# Mutating a nanobody against a PVC group metallopeptidase family protein

Target, a metallopeptidase family protein from the PVC group: MAIDWYNLADQEVAAVYAALPSDLRACLASLAVTLESRPTSDEQLEEGDDEDLLGLFVGASFAEVADEAEPLPSAIRLFVENLRDEAEDDPARFRQEVRDTLLHELGHYLGLDEDGLTERGL

Starting nanobody (VHH): QLQLVESGGGLVQAGGSMRLSCAASGTILTLEVGWHRQAPGKQRELVAKIGLAFTDYDDSVKGRFTISRDNTKNTVYLQMNSLKVEDTAVYYCAAKDVGADYFDYWGQGTQVTVSS

This is the structural model for those sequences.
Amino acid sequence: MAIDWYNLADQEVAAVYAALPSDLRACLASLAVTLESRPTSDEQLEEGDDEDLLGLFVGASFAEVADEAEPLPSAIRLFVENLRDEAEDDPARFRQEVRDTLLHELGHYLGLDEDGLTERGL
Amino acid sequence: QLQLVESGGGLVQAGGSMRLSCAASGTILTLEVGWHRQAPGKQRELVAKIGLAFTDYDDSVKGRFTISRDNTKNTVYLQMNSLKVEDTAVYYCAAKDVGADYFDYWGQGTQVTVSS
Repeated sequence: MAIDWYNLADQEVAAVYAALPSDLRACLASLAVTLESRPTSDEQLEEGDDEDLLGLFVGASFAEVADEAEPLPSAIRLFVENLRDEAEDDPARFRQEVRDTLLHELGHYLGLDEDGLTERGL
Repeated sequence: QLQLVESGGGLVQAGGSMRLSCAASGTILTLEVGWHRQAPGKQRELVAKIGLAFTDYDDSVKGRFTISRDNTKNTVYLQMNSLKVEDTAVYYCAAKDVGADYFDYWGQGTQVTVSS
């Protein structure tokens, strides 16, 4: 049976969002999450590494949205084919890679380090 | 109970454009939302759906219709371009938890009529 990796990733994003405390979840209303196939060759090279780029936060952090009159649009981009490669096409590992990558990028948006995410049950 | 209200339907000439809106009474942040349509004498069919991060389209509308969401307004849109007479239908907005088998919440529908 063929796996719909994009639908599986979307389910995991929803599960992460549903598990967030309501105050953090409210902060995400202005944040876009997109599923993309792979980063461009230029984007991959700009990371300065041959490691596959799994996700990327772009735009204003939550604090910057609150402080600026016209903040840059905020987005998390997830690279589905690189996440599949990292998971070696195992669905359970793929969901874990999506979760871990999303939480890492949410930290950038929210201005939280690993301890801050853990204190909020993440 | 989440309520969905469609708007933006009406009469349009073939080749024209129209934008439908689906306003929700509560947060849609964690929901998958789909636009469905039912032409007279036909079964209801999924036209487009949008998850938290993923969109999908029926082949008959791919390249012509664009689904989008605005979570701050709890609203989902369907931009319909290059409309054809065959697009004439009642369009329904529906929502479900991502991963659920069936759409649980439905609007009352809005009529779209494409004239030649």

The site combines helices and a strand. Target D10, Q11, V13, A14 and Y17 lie along one helix, R25 and A29 sit in a second helical stretch, and a loop containing S30 leads into the strand carrying V33, T34 and L35. The nanobody's CDR2 spans the first helix and the strand, CDR1 reaches target Y17 and R25, and CDR3 rests against target Q11 and A14. Binder framework residues N71 and T72 meet the region around target A29.

Residues are numbered sequentially along each chain, without an antibody numbering scheme. All structures and binding outcomes here come from a structure prediction model, and none is measured. Each step mutates the current lead, which at first is the starting nanobody.

## CDR1 and CDR2 across the helices and strand

Step 1 is L29A, in CDR1, where the leucine lies against target Y17 and R25. The mutation is predicted to be damaging, and the starting design remains the current lead. The variant has no reliable placement on the target. Alanine is probably too short to cover the tyrosine ring and the aliphatic part of the arginine as leucine does.

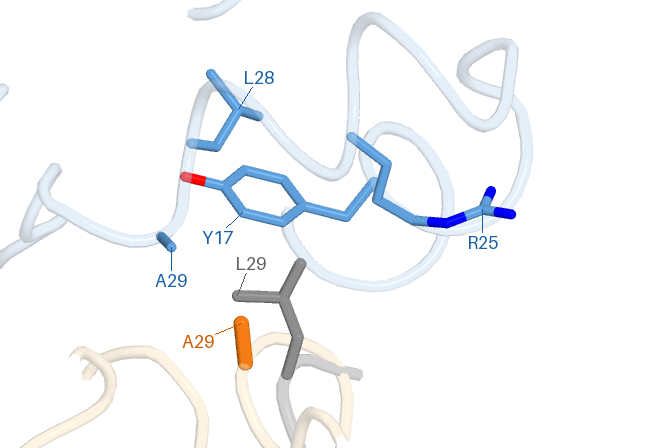
Binder L29A beside target Y17, R25, L28 and A29, with the old side chain in gray, the new one in orange and target residues in blue. In every panel, a dashed line is a polar contact in that particular model; the text follows the consensus of the predictions, so the two can differ.

Step 2, F54L, changes a CDR2 phenylalanine whose only partner is target D10. It is expected to enhance affinity, and the variant becomes the current lead. L54 nestles among target Y6, N7, D10 and L35, and its backbone hydrogen bonds to D10. Elsewhere, binder L29 picks up target L28, while binder A53 loses its main-chain hydrogen bond with target L35. A smaller, more flexible side chain seems to fit between helix and strand better than a rigid ring.

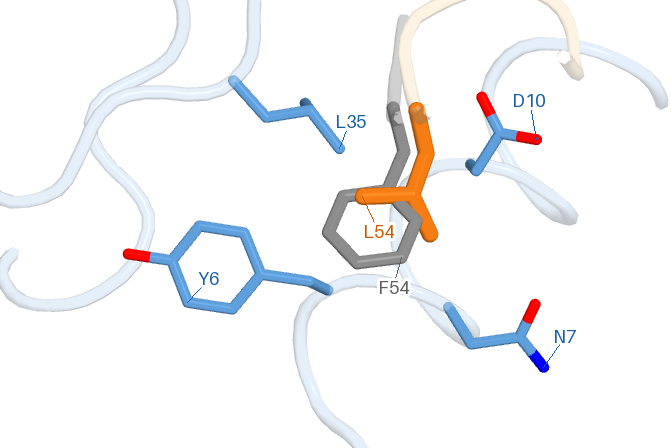
Binder F54L with target Y6, N7, D10 and L35.

Step 3 makes A53V next door. This CDR2 alanine touches target V33 and L35 on the strand and hydrogen bonds to target D10 through its backbone. Valine is predicted to be severely damaging, so alanine stays. No dependable complex emerges, but a plausible reading is that a branched side chain crowds the strand and displaces the loop.

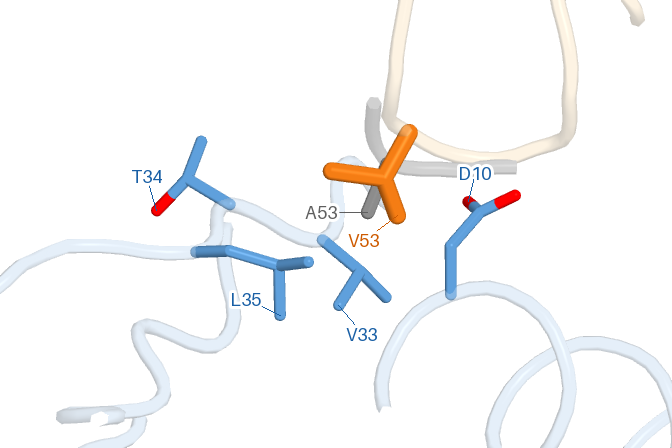
Binder A53V near target D10, V33, T34 and L35.

Step 4 is L29F, at the CDR1 leucine that now contacts target Y17, R25 and L28. Affinity is expected to fall sharply, and leucine is retained. The modelled binding mode is too uncertain to give contacts. With both alanine and phenylalanine faring worse, this patch appears to suit a medium-sized aliphatic side chain.

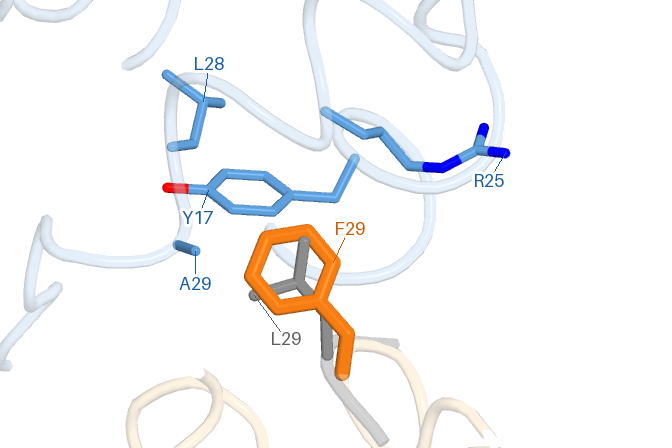
Binder L29F alongside target Y17, R25, L28 and A29.

## CDR2 and CDR3 along the first helix

Step 5 introduces K49R at the base of CDR2, where the lysine has no consistent contact with the target. The mutation is predicted to be advantageous and joins F54L in the current lead. R49 just grazes target N7. Binder A53 regains its main-chain bond with target L35, binder L29 loses target L28, and binder E32 comes close to target D10, a potentially repulsive pairing of negative charges. Arginine's longer reach and broad polar tip may help seat the loop, though these mixed changes explain the gain only in part.

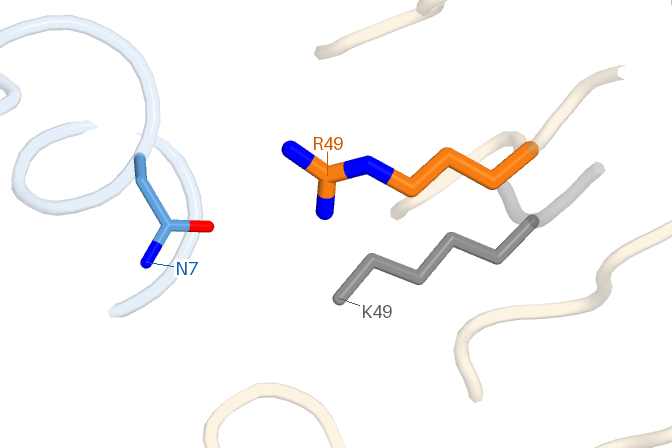
Binder K49R and target N7.

Step 6 is V98G, in CDR3, where the valine now rests on target D10, Q11 and A14. Glycine is expected to reduce affinity and is not carried forward. G98 makes no lasting contact, and the main-chain bond between binder A53 and target L35 disappears. Removing the side chain likely uncovers part of the helix and may also loosen CDR3.

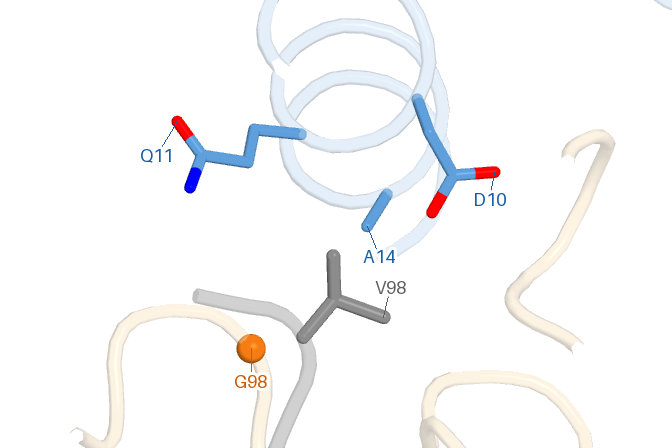
Binder V98G facing target D10, Q11 and A14.

In step 7, R49A replaces the CDR2 arginine that lightly brushes target N7. This is predicted to be highly damaging, and the current lead keeps R49. The variant cannot be placed on the target with confidence. So faint a contact hardly accounts for so large an effect. Since lysine and arginine both support a modelled complex, a long, positively charged side chain may stabilize the nanobody's binding surface or offset nearby acidic residues.

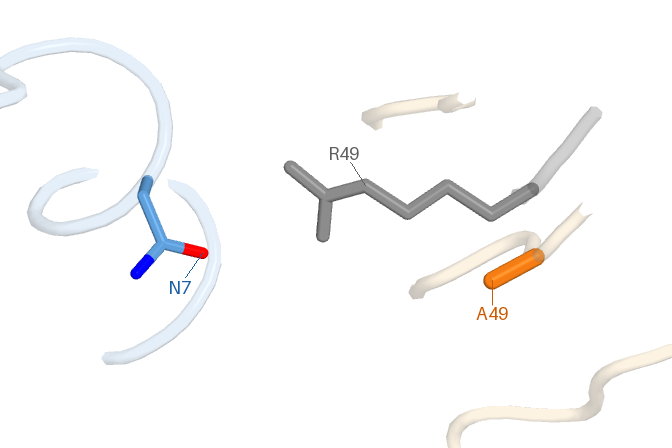
Binder R49A next to target N7.

## CDR2 against the strand

Step 8 is A53L. In the current lead, the alanine sits against target V33, T34 and L35, with backbone hydrogen bonds to target D10 and the main chain of L35. Leucine is expected to reduce affinity greatly and is set aside. No convincing bound arrangement results. Leucine branches farther from the backbone than valine, so the shared problem is more likely bulk than the position of the branch.

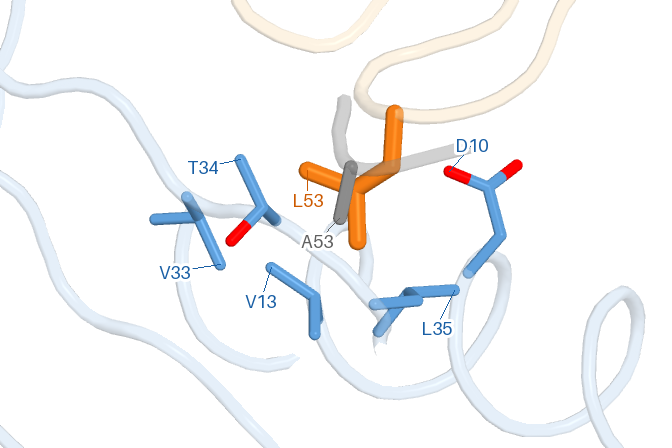
Binder A53L among target D10, V13, V33, T34 and L35.

Step 9, A53Y, puts a tyrosine in place of the same alanine, between target D10 and the V33 to L35 strand. The prediction is that it is very damaging, which leaves the current lead unchanged. There is no trustworthy pose to inspect. A large aromatic ring presumably cannot fit while the CDR2 backbone stays close enough to form its hydrogen bonds.

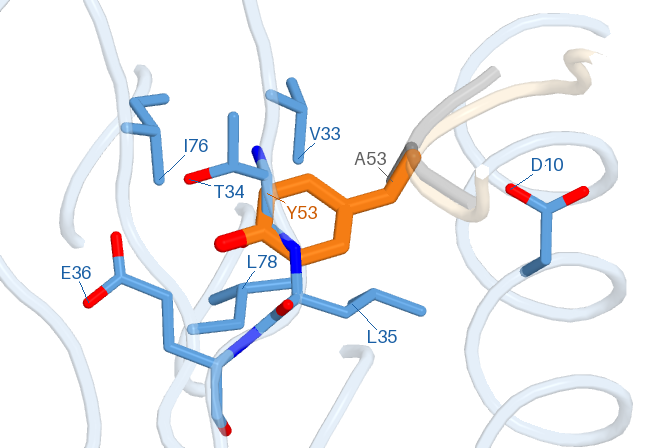
Binder A53Y laid onto the earlier design's pose, with target D10, V33, T34, L35, E36, I76 and L78.

## CDR3 on the helix face

Step 10 makes V98A at the CDR3 valine that covers target D10, Q11 and A14. Reduced affinity is expected, so valine stays. A98 keeps only a glancing contact with target A14. Binder E32 is no longer close to target D10, and binder A53 loses its main-chain bond with target L35. As with glycine, the side chain seems too small to cover the helix, and any relief of charge repulsion apparently fails to compensate.

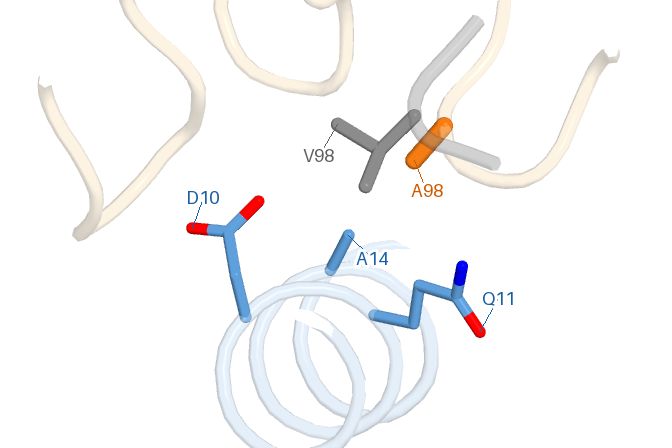
Binder V98A with target D10, Q11 and A14.

Step 11, V98I, adds one carbon to that valine over target D10, Q11 and A14. Isoleucine is predicted to be damaging and is not kept. It touches the same target residues as valine, while binder E32 again parts from target D10 and the main-chain bond from binder A53 to target L35 is lost. The local contacts do not explain the drop. The extra bulk may shift how the nanobody sits, with effects reaching CDR2.

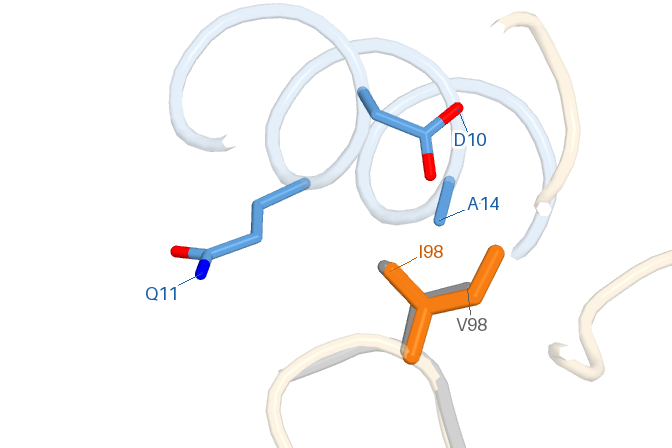
Binder V98I against target D10, Q11 and A14.

## In and around the CDR2 and CDR3 contacts

Step 12 is L52V, in CDR2. The leucine lies on target V13, A14 and Y17, and its backbone hydrogen bonds to target D10. The mutation is expected to enhance affinity substantially, making K49R/L52V/F54L the current lead. V52 preserves all these contacts, and binder R49 now forms a hydrogen bond with target N7. The shorter side chain may let the loop settle more snugly on the helix while still covering its hydrophobic patch.

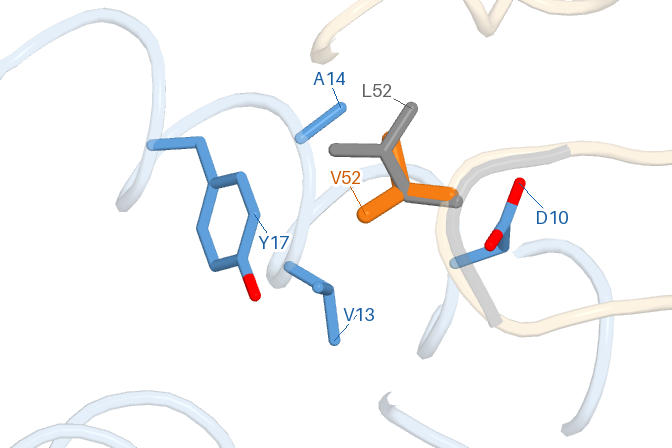
Binder L52V with target D10, V13, A14 and Y17.

Step 13, F103W, enlarges a CDR3 aromatic residue that has no stable contact with the target. It is predicted to be tolerated, with essentially no change, and the current lead keeps F103. Tryptophan does not engage the target either, which probably explains why exchanging one ring for another matters so little.

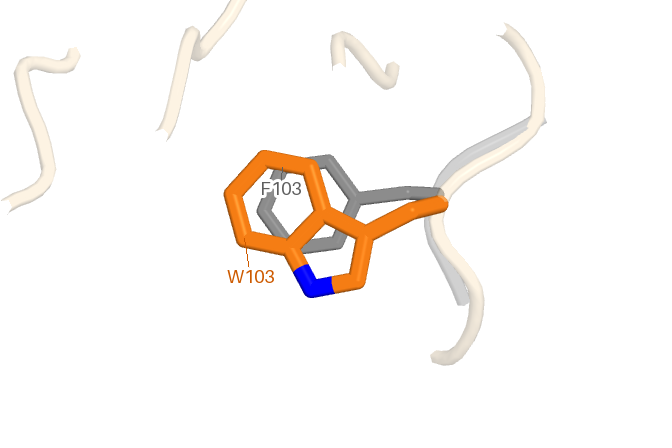
Binder F103W, with no target residue near enough to be drawn.

Step 14 introduces G51E at a CDR2 glycine in marginal contact with target D10. A steep reduction in affinity is expected, and glycine is retained. The variant finds no well-defined position on the target. Glutamate would bring both bulk and negative charge toward target D10, and it could also disfavor a backbone shape that glycine allows. This single mutation cannot separate those possibilities.

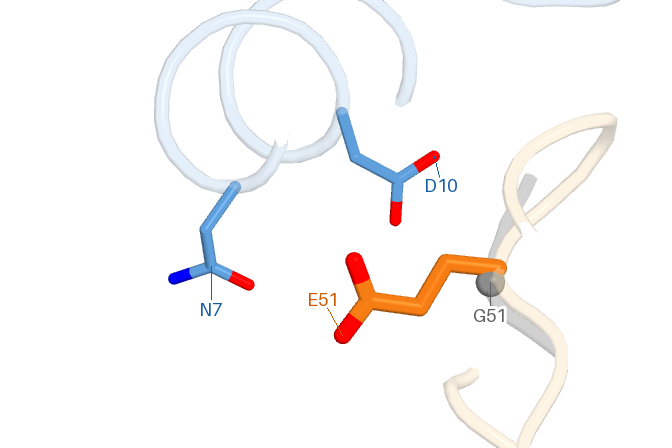
Binder G51E laid onto the earlier design's pose, beside target N7 and D10.

Step 15 is A53M, at the CDR2 alanine that meets target V33, T34 and L35 and bonds through its backbone to target D10. Methionine is predicted to be strongly damaging, so the current lead stands. M53 keeps those contacts, and binder T30 gains target A18. However, binder R49 loses its hydrogen bond to target N7, and binder V98 comes away from target D10. The flexible side chain seems to be accommodated only by shifting the rest of the interface, consistent with the tight space inferred from valine, leucine and tyrosine.

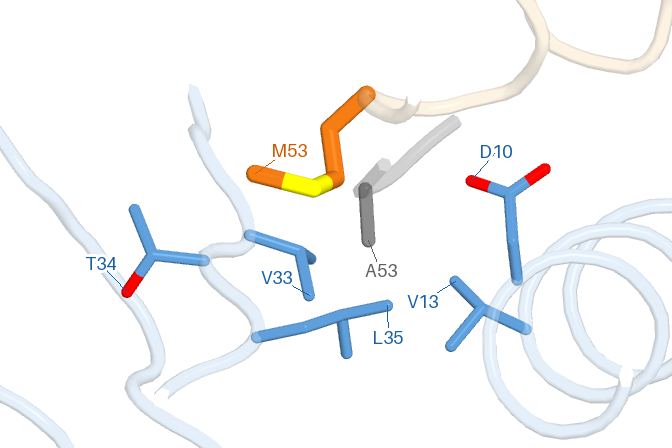
Binder A53M amid target D10, V13, V33, T34 and L35.

In step 16, V98F replaces the CDR3 valine on target D10, Q11 and A14. It is expected to reduce affinity by a wide margin and is not adopted. F98 sits farther along the helix, on target Q11, A14 and A15. The hydrogen bond from binder R49 to target N7 is lost, as is the contact between binder A53 and target T34. The ring probably needs more room than this spot offers and disturbs the seating of CDR2.

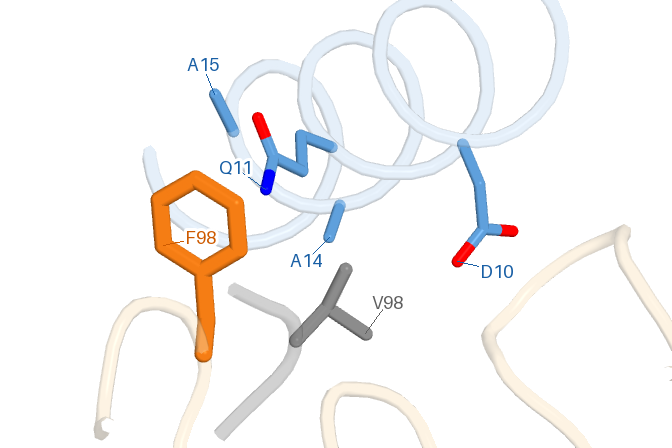
Binder V98F over target D10, Q11, A14 and A15.

## The whole interface

The best design overall is K49R/L52V/F54L, from step 12. It is predicted to be far better than the starting nanobody, and its interface is modelled with confidence.

Final nanobody: QLQLVESGGGLVQAGGSMRLSCAASGTILTLEVGWHRQAPGKQRELVARIGVALTDYDDSVKGRFTISRDNTKNTVYLQMNSLKVEDTAVYYCAAKDVGADYFDYWGQGTQVTVSS

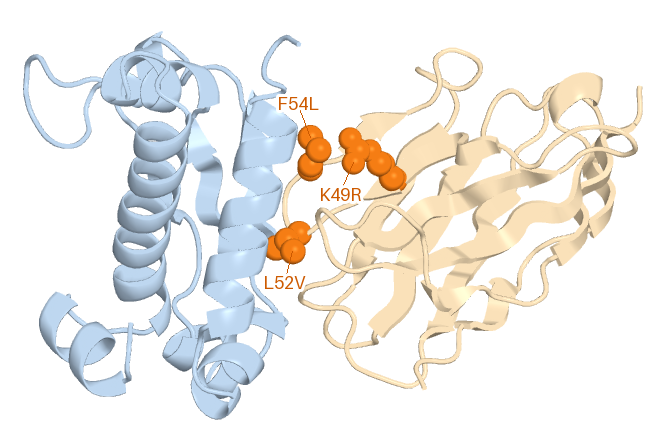
The whole final complex, with the target in pale blue, the binder in pale orange and the side chains of K49R/L52V/F54L as orange spheres.

The predictions favor a binder whose CDR2 fits closely between the target's first helix and its strand. Target D10 is central, accepting hydrogen bonds from the backbones of binder V52, A53 and L54. Compact hydrophobic side chains suit this stretch: valine over leucine at 52, against target V13, A14 and Y17, and leucine over phenylalanine at 54, against target Y6, N7, D10 and L35. Binder position 53 favors alanine against the strand, with every larger residue tried predicted to be severely damaging. At binder position 51, glycine is strongly preferred to glutamate.

Around this core, the predictions favor arginine at binder position 49, within hydrogen bonding reach of target N7, and leucine at 29, against target Y17, R25 and L28. Valine at binder position 98 suits target D10, Q11 and A14 better than the smaller or larger residues tried. Binder T30 touches target Y17, and binder N71 and T72 touch target A29, but their preferences are untested, while position 103 accepts either phenylalanine or tryptophan. The binder changes to avoid, by these predictions, are added bulk at 53, glutamate at 51, trimming 49 to alanine, and shrinking or enlarging the side chains at 29 and 98.